User: What surface does this 77-residue minibinder cover on the HD domain-containing protein from Corynebacterium casei?

Target: MSDRHKDFIGIDDRRLLHVREVGRVCAELADSLFGWPESKSREMFILGFIHDVGYEYSSDQQQHEEIGGTILKPMGFKYAQEVYCHGNPEVTEMTHELLILNIADMSVNGSGQRVSFDQRLQDIENRYGVESSQYQNAVALTSKIESELERLGKTIPDLQLR

Starting binder: SREELVERLRRILARLAERVRRMSPERRRVARALLRRLFRFLAELAEEDDDEEFGEIVEEAEAFLDHVARMLDRAAR

A model of the two together, with the target as the first chain:
Amino acid sequence: MSDRHKDFIGIDDRRLLHVREVGRVCAELADSLFGWPESKSREMFILGFIHDVGYEYSSDQQQHEEIGGTILKPMGFKYAQEVYCHGNPEVTEMTHELLILNIADMSVNGSGQRVSFDQRLQDIENRYGVESSQYQNAVALTSKIESELERLGKTIPDLQLR
Amino acid sequence: SREELVERLRRILARLAERVRRMSPERRRVARALLRRLFRFLAELAEEDDDEEFGEIVEEAEAFLDHVARMLDRAAR
């Protein structure tokens, strides 16, 4: 068993719980929001499951999103751009796949539990503070998500039923 | 049976890990990050008591494993 506390950390147990549940929400949203076939729902699970891979290569001061997308692109991952852009409220184009990923990431806390956007924002505020870039970006991202859903005529289903 | 499913996944993971050891250092690092997720799936399956959740995790692991294997095949060309 490797000593994760001494080396660059890949994925720890809490992050595994988070990304697996994000993947599950992504797959559910692919069906409920867009009616995509099962094969594409599986692709969305994989997107959610690996979206945080950049943490294995990032320092505390770097954006893991951009690093993750950058390392996945040469491996041929179809949604490397969505990994690159996730969590960014200023993204130029929010593809349907990126919208799904952003919704899912805001719907799952660090322990892998499904939560409301309000609960997620409160957790981020408690952890980083109201003046932090993490909190301000999360608030802006929530507003962007809501705007995109309104433009598409969609609403998020009740994710906590399952 | 649960033991047969876990052993099948473990054998496939072992073969993928062997392929990864022979990759270039740069590609090997990325591939190892993906394989760590599969190891975590196996650990979770060992602890899951509910048959329905166990089955769901197996399906997720198989889908991810298939995706990783295809990605590694493309990278080897």

Reply: Its second and third helices cover a mostly helical surface, with a hydrophobic middle and charged edges. All structures and binding outcomes here are computed, not measured.

User: Assume Ala33Ile/Arg37His/Glu60Arg/Ala75Leu is introduced into the binder. Is binding predicted to drop?

Reply: Yes, it is predicted to drop sharply. The original Arg37 and Glu60 form salt bridges with target Glu56 and Arg24, respectively. Losing these may hurt, but the mutant cannot be placed reliably, and no single swap can be blamed.

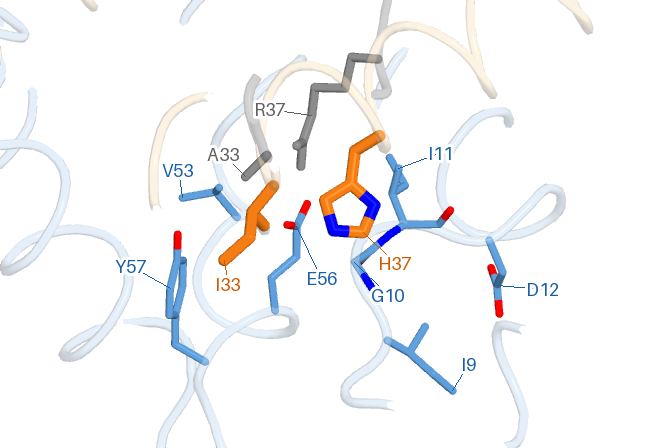
Arg37His and Ala33Ile overlaid on the earlier pose near target Val53, Glu56 and Tyr57, with old side chains gray, new ones orange and target residues blue. Dashes in these pictures mark polar contacts in a single prediction; the discussion ignores those that don't recur across predictions.

User: Is Glu44Ile harmful or helpful to the complex?

Reply: Helpful, by prediction. This second-helix position trades a salt bridge with target Arg20 for packing on target Leu16, suggesting that a hydrophobic side chain suits it better. The mutant becomes the working design, the base for further swaps.

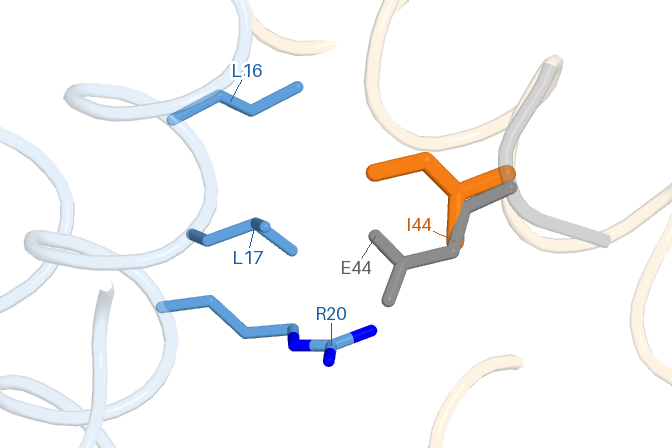
Glu44Ile beside target Leu16, Leu17 and Arg20.

User: Label Met71Leu as gain, loss or neutral for binding.

Reply: A predicted loss, so Met71 stays in the third helix. Leucine still meets target Met75 and Phe77 and adds Gly76, so the contacts offer no clear explanation.

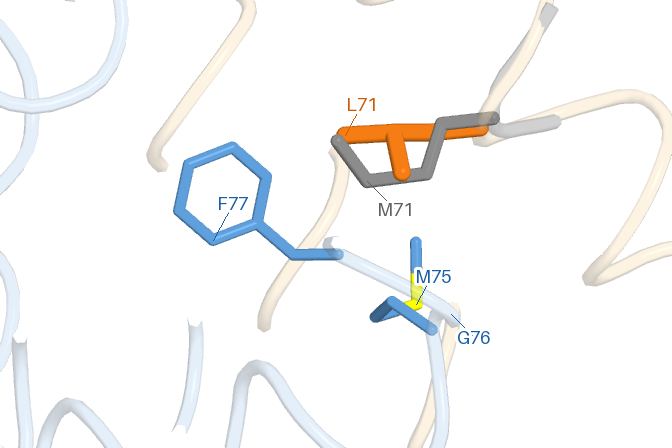
Met71Leu with target Met75, Gly76 and Phe77.

User: Suppose Arg29Glu goes in. Does predicted binding fall?

Reply: Yes, it is predicted to fall, and Arg29 remains. This second-helix position keeps its backbone hydrogen bond to target Tyr57, but packs against target His5 instead of the tyrosine. A negative charge may be unwelcome near target Asp7.

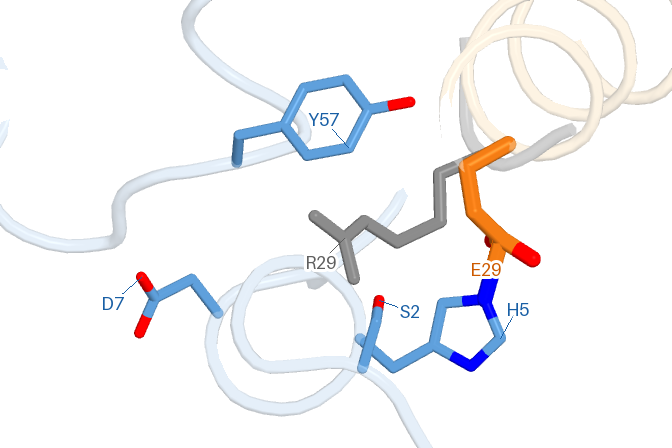
Arg29Glu near target His5, Asp7 and Tyr57.

User: Does Arg27Lys harm or help?

Reply: Neither; it is modelled as roughly neutral and is not adopted. Both side chains reach from the second helix to target Met75, probably using their long carbon stems in much the same way.

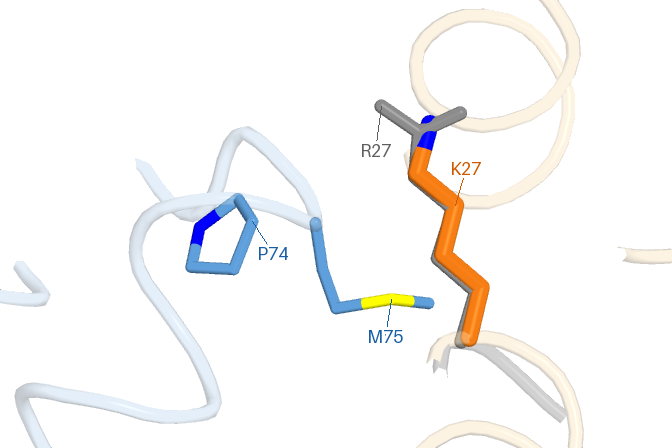
Arg27Lys beside target Pro74 and Met75.

User: Is Glu60Arg a gain, a loss or neutral?

Reply: A large predicted loss, so Glu60 stays. This third-helix position still touches target Phe45 but loses its salt bridge and packing with target Arg24. Facing one arginine with another likely turns attraction into repulsion.

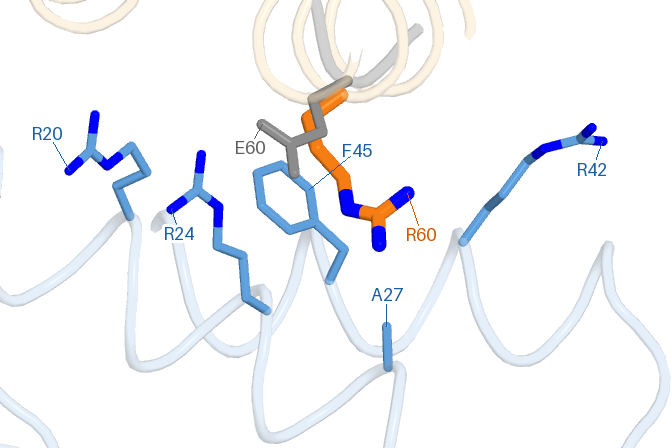
Glu60Arg among target Arg20, Arg24 and Phe45.

User: Assume Arg37Trp is introduced. Is binding expected to weaken?

Reply: Yes, it is expected to weaken, and the swap is dropped. Tryptophan touches more of the target and hydrogen-bonds to its Glu56, but gives up salt bridges to target Asp52 and Glu56 and a hydrogen bond to the target's Phe49 backbone. The rigid ring may fit too awkwardly to repay those losses.

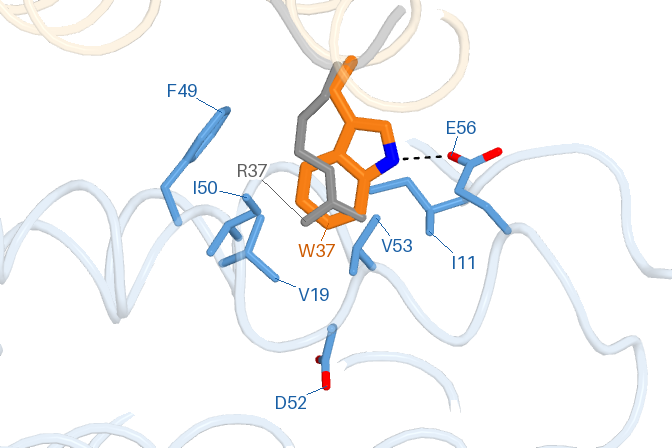
Arg37Trp with target Phe49, Asp52 and Glu56.

User: Is Ala63Ile harmful or helpful?

Reply: Helpful in the prediction, and it joins Ile44 in the working design. Alanine only grazes target Ile46, whereas isoleucine rests against both that residue and target Arg42, apparently filling spare room beside the third helix.

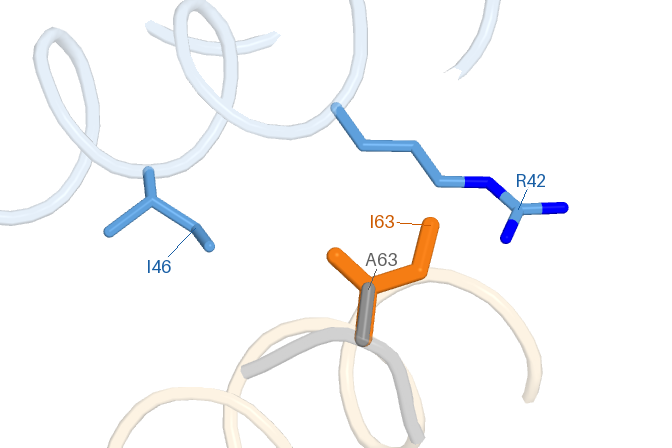
Ala63Ile next to target Arg42 and Ile46.

User: How would you label Ala33Phe: gain, loss or neutral?

Reply: A large computed loss, so Ala33 stays. Alanine makes little contact from the second helix, while phenylalanine presses on target Glu56 and Tyr57. Binder residues 29 and 30 lose their backbone hydrogen bonds to that tyrosine, suggesting that the ring wedges the surfaces apart.

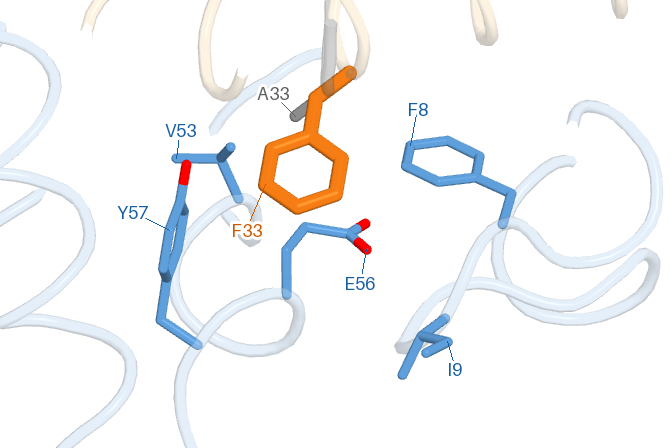
Ala33Phe near target Val53, Glu56 and Tyr57.

User: With Arg29Ser, is binding predicted to drop?

Reply: No, it is predicted to stay level, and the working design is unchanged. Serine keeps the backbone hydrogen bond to target Tyr57 and replaces arginine's packing there with further hydrogen bonding, seemingly an even trade.

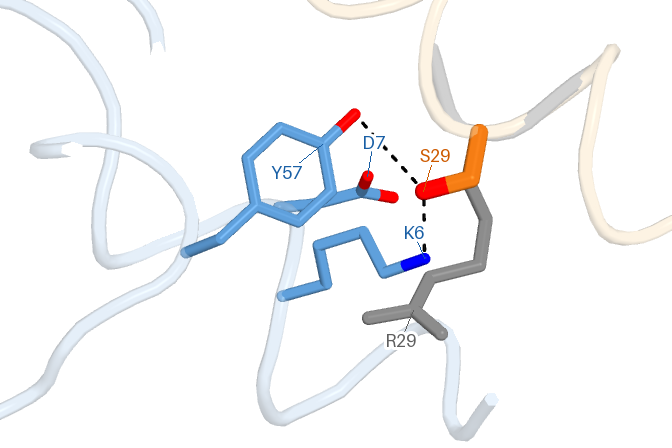
Arg29Ser beside target Lys6, Asp7 and Tyr57.

User: Does Glu60Asp help or harm the complex?

Reply: It is predicted to harm it, so glutamate remains. Aspartate preserves the salt bridges to target Arg20 and Arg24 but no longer packs against the latter. Reach appears to matter as well as charge.

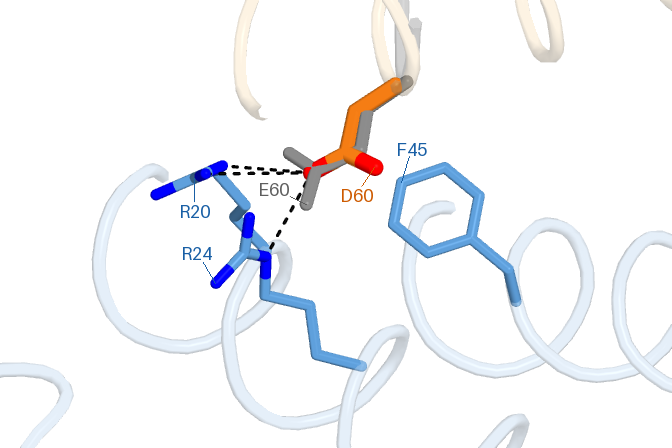
Glu60Asp with target Arg20, Arg24 and Phe45.

User: Label Arg27Lys/Arg29Ser/Ala75Asn as gain, loss or neutral.

Reply: A predicted gain, and all three swaps carry forward. Lys27 still lies against target Met75, and Ser29 hydrogen-bonds to target Tyr57. Near the third helix's end, Asn75 keeps alanine's contact with target Met75 and adds a hydrogen bond to its backbone. The first two swaps are neutral separately, which points toward Asn75, but a joint effect is possible.

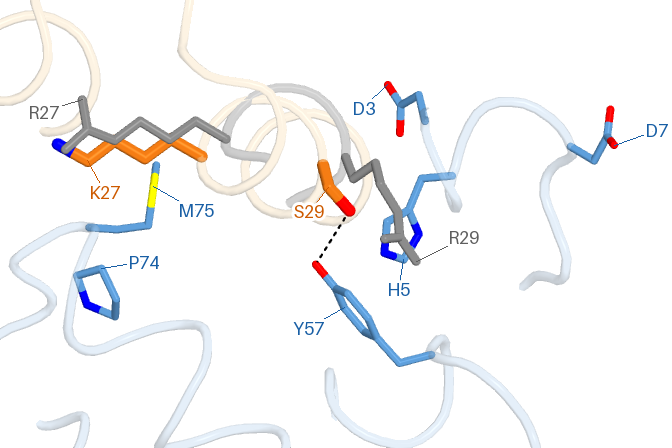
Arg29Ser and Arg27Lys near target Tyr57, Pro74 and Met75.

User: Suppose Phe64Val is made. Does predicted binding decline?

Reply: Yes, the predicted decline is steep, and Phe64 stays. Its ring extends from the third helix onto target Ile46, Phe49 and Ile50. Valine picks up target Phe45 but misses Ile50, probably leaving this hydrophobic center underfilled.

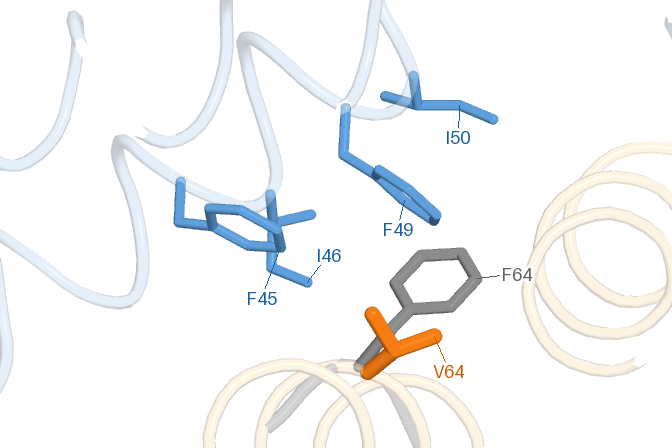
Phe64Val among target Phe45, Ile46, Phe49 and Ile50.

User: Is Lys27Gly harmful or helpful?

Reply: Harmful, as modelled, so lysine is kept. Glycine loses nearly all the contact with target Met75, and its flexibility may also loosen the helix.

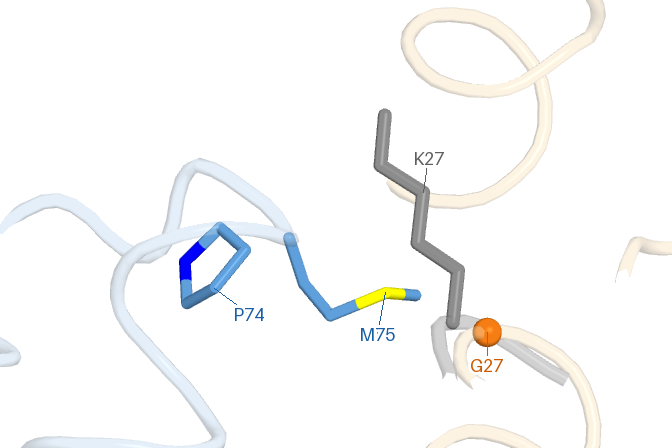
Lys27Gly next to target Pro74 and Met75.

User: Gain, loss or neutral for Glu56Phe on the binder?

Reply: Neutral by prediction, and not adopted. The third-helix glutamate forms a salt bridge with target Arg24, which phenylalanine merely brushes. That bridge seems dispensable.

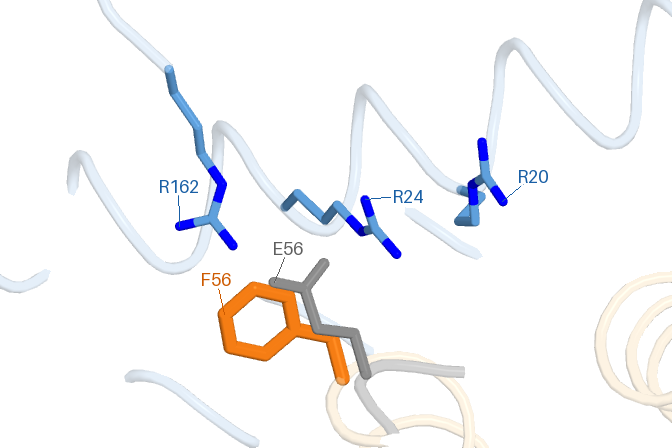
Glu56Phe near target Arg20, Arg24 and Arg162.

User: Assume Ser29Leu/Val30Ile/Ala33Tyr/Leu34Val is introduced. Is binding predicted to drop?

Reply: Yes, a large drop is predicted, and none of these is kept. In the working design, this stretch hydrogen-bonds to target Tyr57 and covers target Ile50, Ile71 and Met75. The mutant has no dependable bound arrangement. Crowding at binder position 33 would echo Ala33Phe, though the four effects cannot be separated.

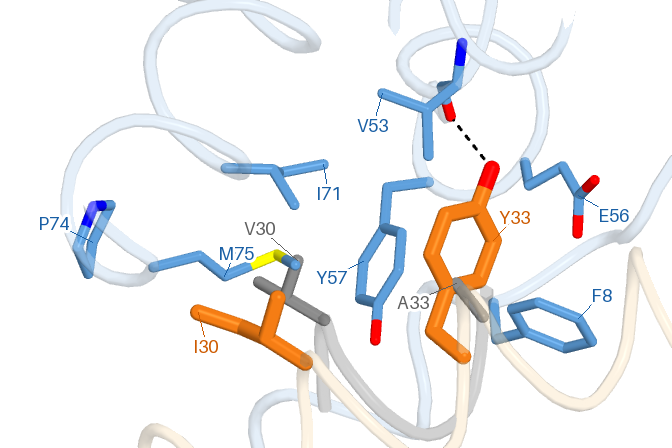
Ala33Tyr and Val30Ile with target Glu56, Tyr57, Ile71 and Met75.

User: Does Ile12Thr/Arg37Met/Ile57Met/His67Phe harm or help?

Reply: It is predicted to help, and all four enter the working design. Met37 gives up arginine's salt bridges but keeps target Ile11 and Phe49 and adds Leu16, while binder Arg36 now pairs with target Glu56. Phe67 retains histidine's contacts with target Ile46 and Phe77 and also reaches Ile50. Before and after, binder position 12 has no lasting contact and position 57 only glancing ones. Better hydrophobic coverage is a plausible cause, but no swap is isolated.

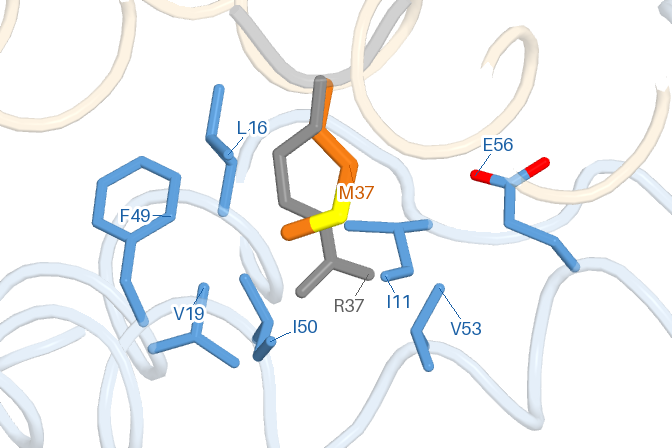
Arg37Met among target Ile11, Leu16 and Phe49.

User: Label Arg2Gln/Glu53Arg/Gly55Ala as gain, loss or neutral.

Reply: Neutral in the prediction, so the working design stands. Binder positions 2 and 55 make no consistent target contact either way. Position 53 loses its salt bridges to target Arg20 and Arg24, while binder Glu60 gains one to Arg20, perhaps compensating.

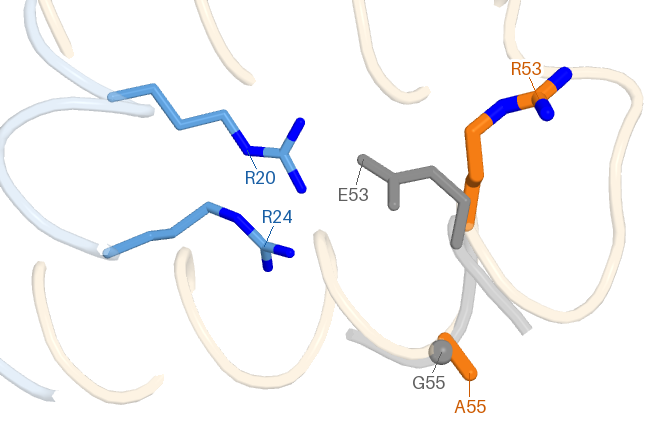
Glu53Arg and Gly55Ala with target Arg20 and Arg24.

User: Which design comes out best overall?

Reply: The one carrying Ile12Thr/Arg27Lys/Arg29Ser/Arg37Met/Glu44Ile/Ile57Met/Ala63Ile/His67Phe/Ala75Asn. Its predicted binding is far better than the starting design's, and its interface is modelled with confidence.

Final binder: SREELVERLRRTLARLAERVRRMSPEKRSVARALLRMLFRFLAILAEEDDDEEFGEMVEEAEIFLDFVARMLDRNAR

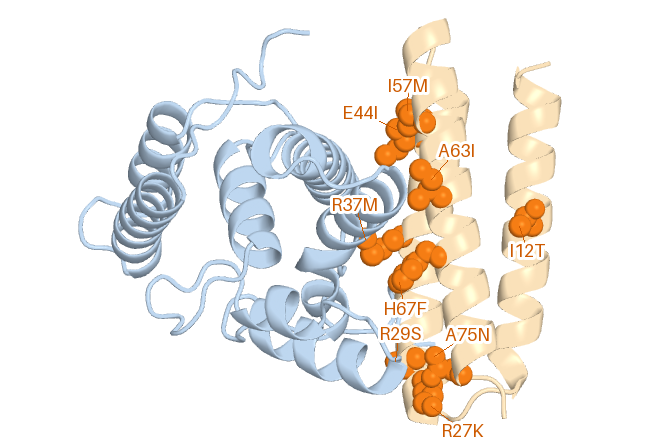
The whole final complex, with the target pale blue, the binder pale orange and side chains that differ from the start as orange spheres.

User: What does this target want from a binder?

Reply: The predictions favor hydrophobic coverage of target Leu16, Ile46, Phe49 and Ile50. On the binder, that means a large side chain like Phe64 and isoleucines at 44 and 63, with Met37 and Phe67 supported only as part of a group. Against target Met75, they favor lysine or arginine at binder position 27 and methionine over leucine at 71, with Asn75 a possible help.

They also favor glutamate at binder position 60, facing target Arg24, whereas the binder's salt bridges from 53 and 56 appear optional. Binder position 33 is best kept small, probably so that its helix can hydrogen-bond to target Tyr57. The binder changes to avoid are an aromatic ring at 33, tryptophan at 37, glutamate at 29, glycine at 27, a small residue at 64, and a shorter or positively charged side chain at 60.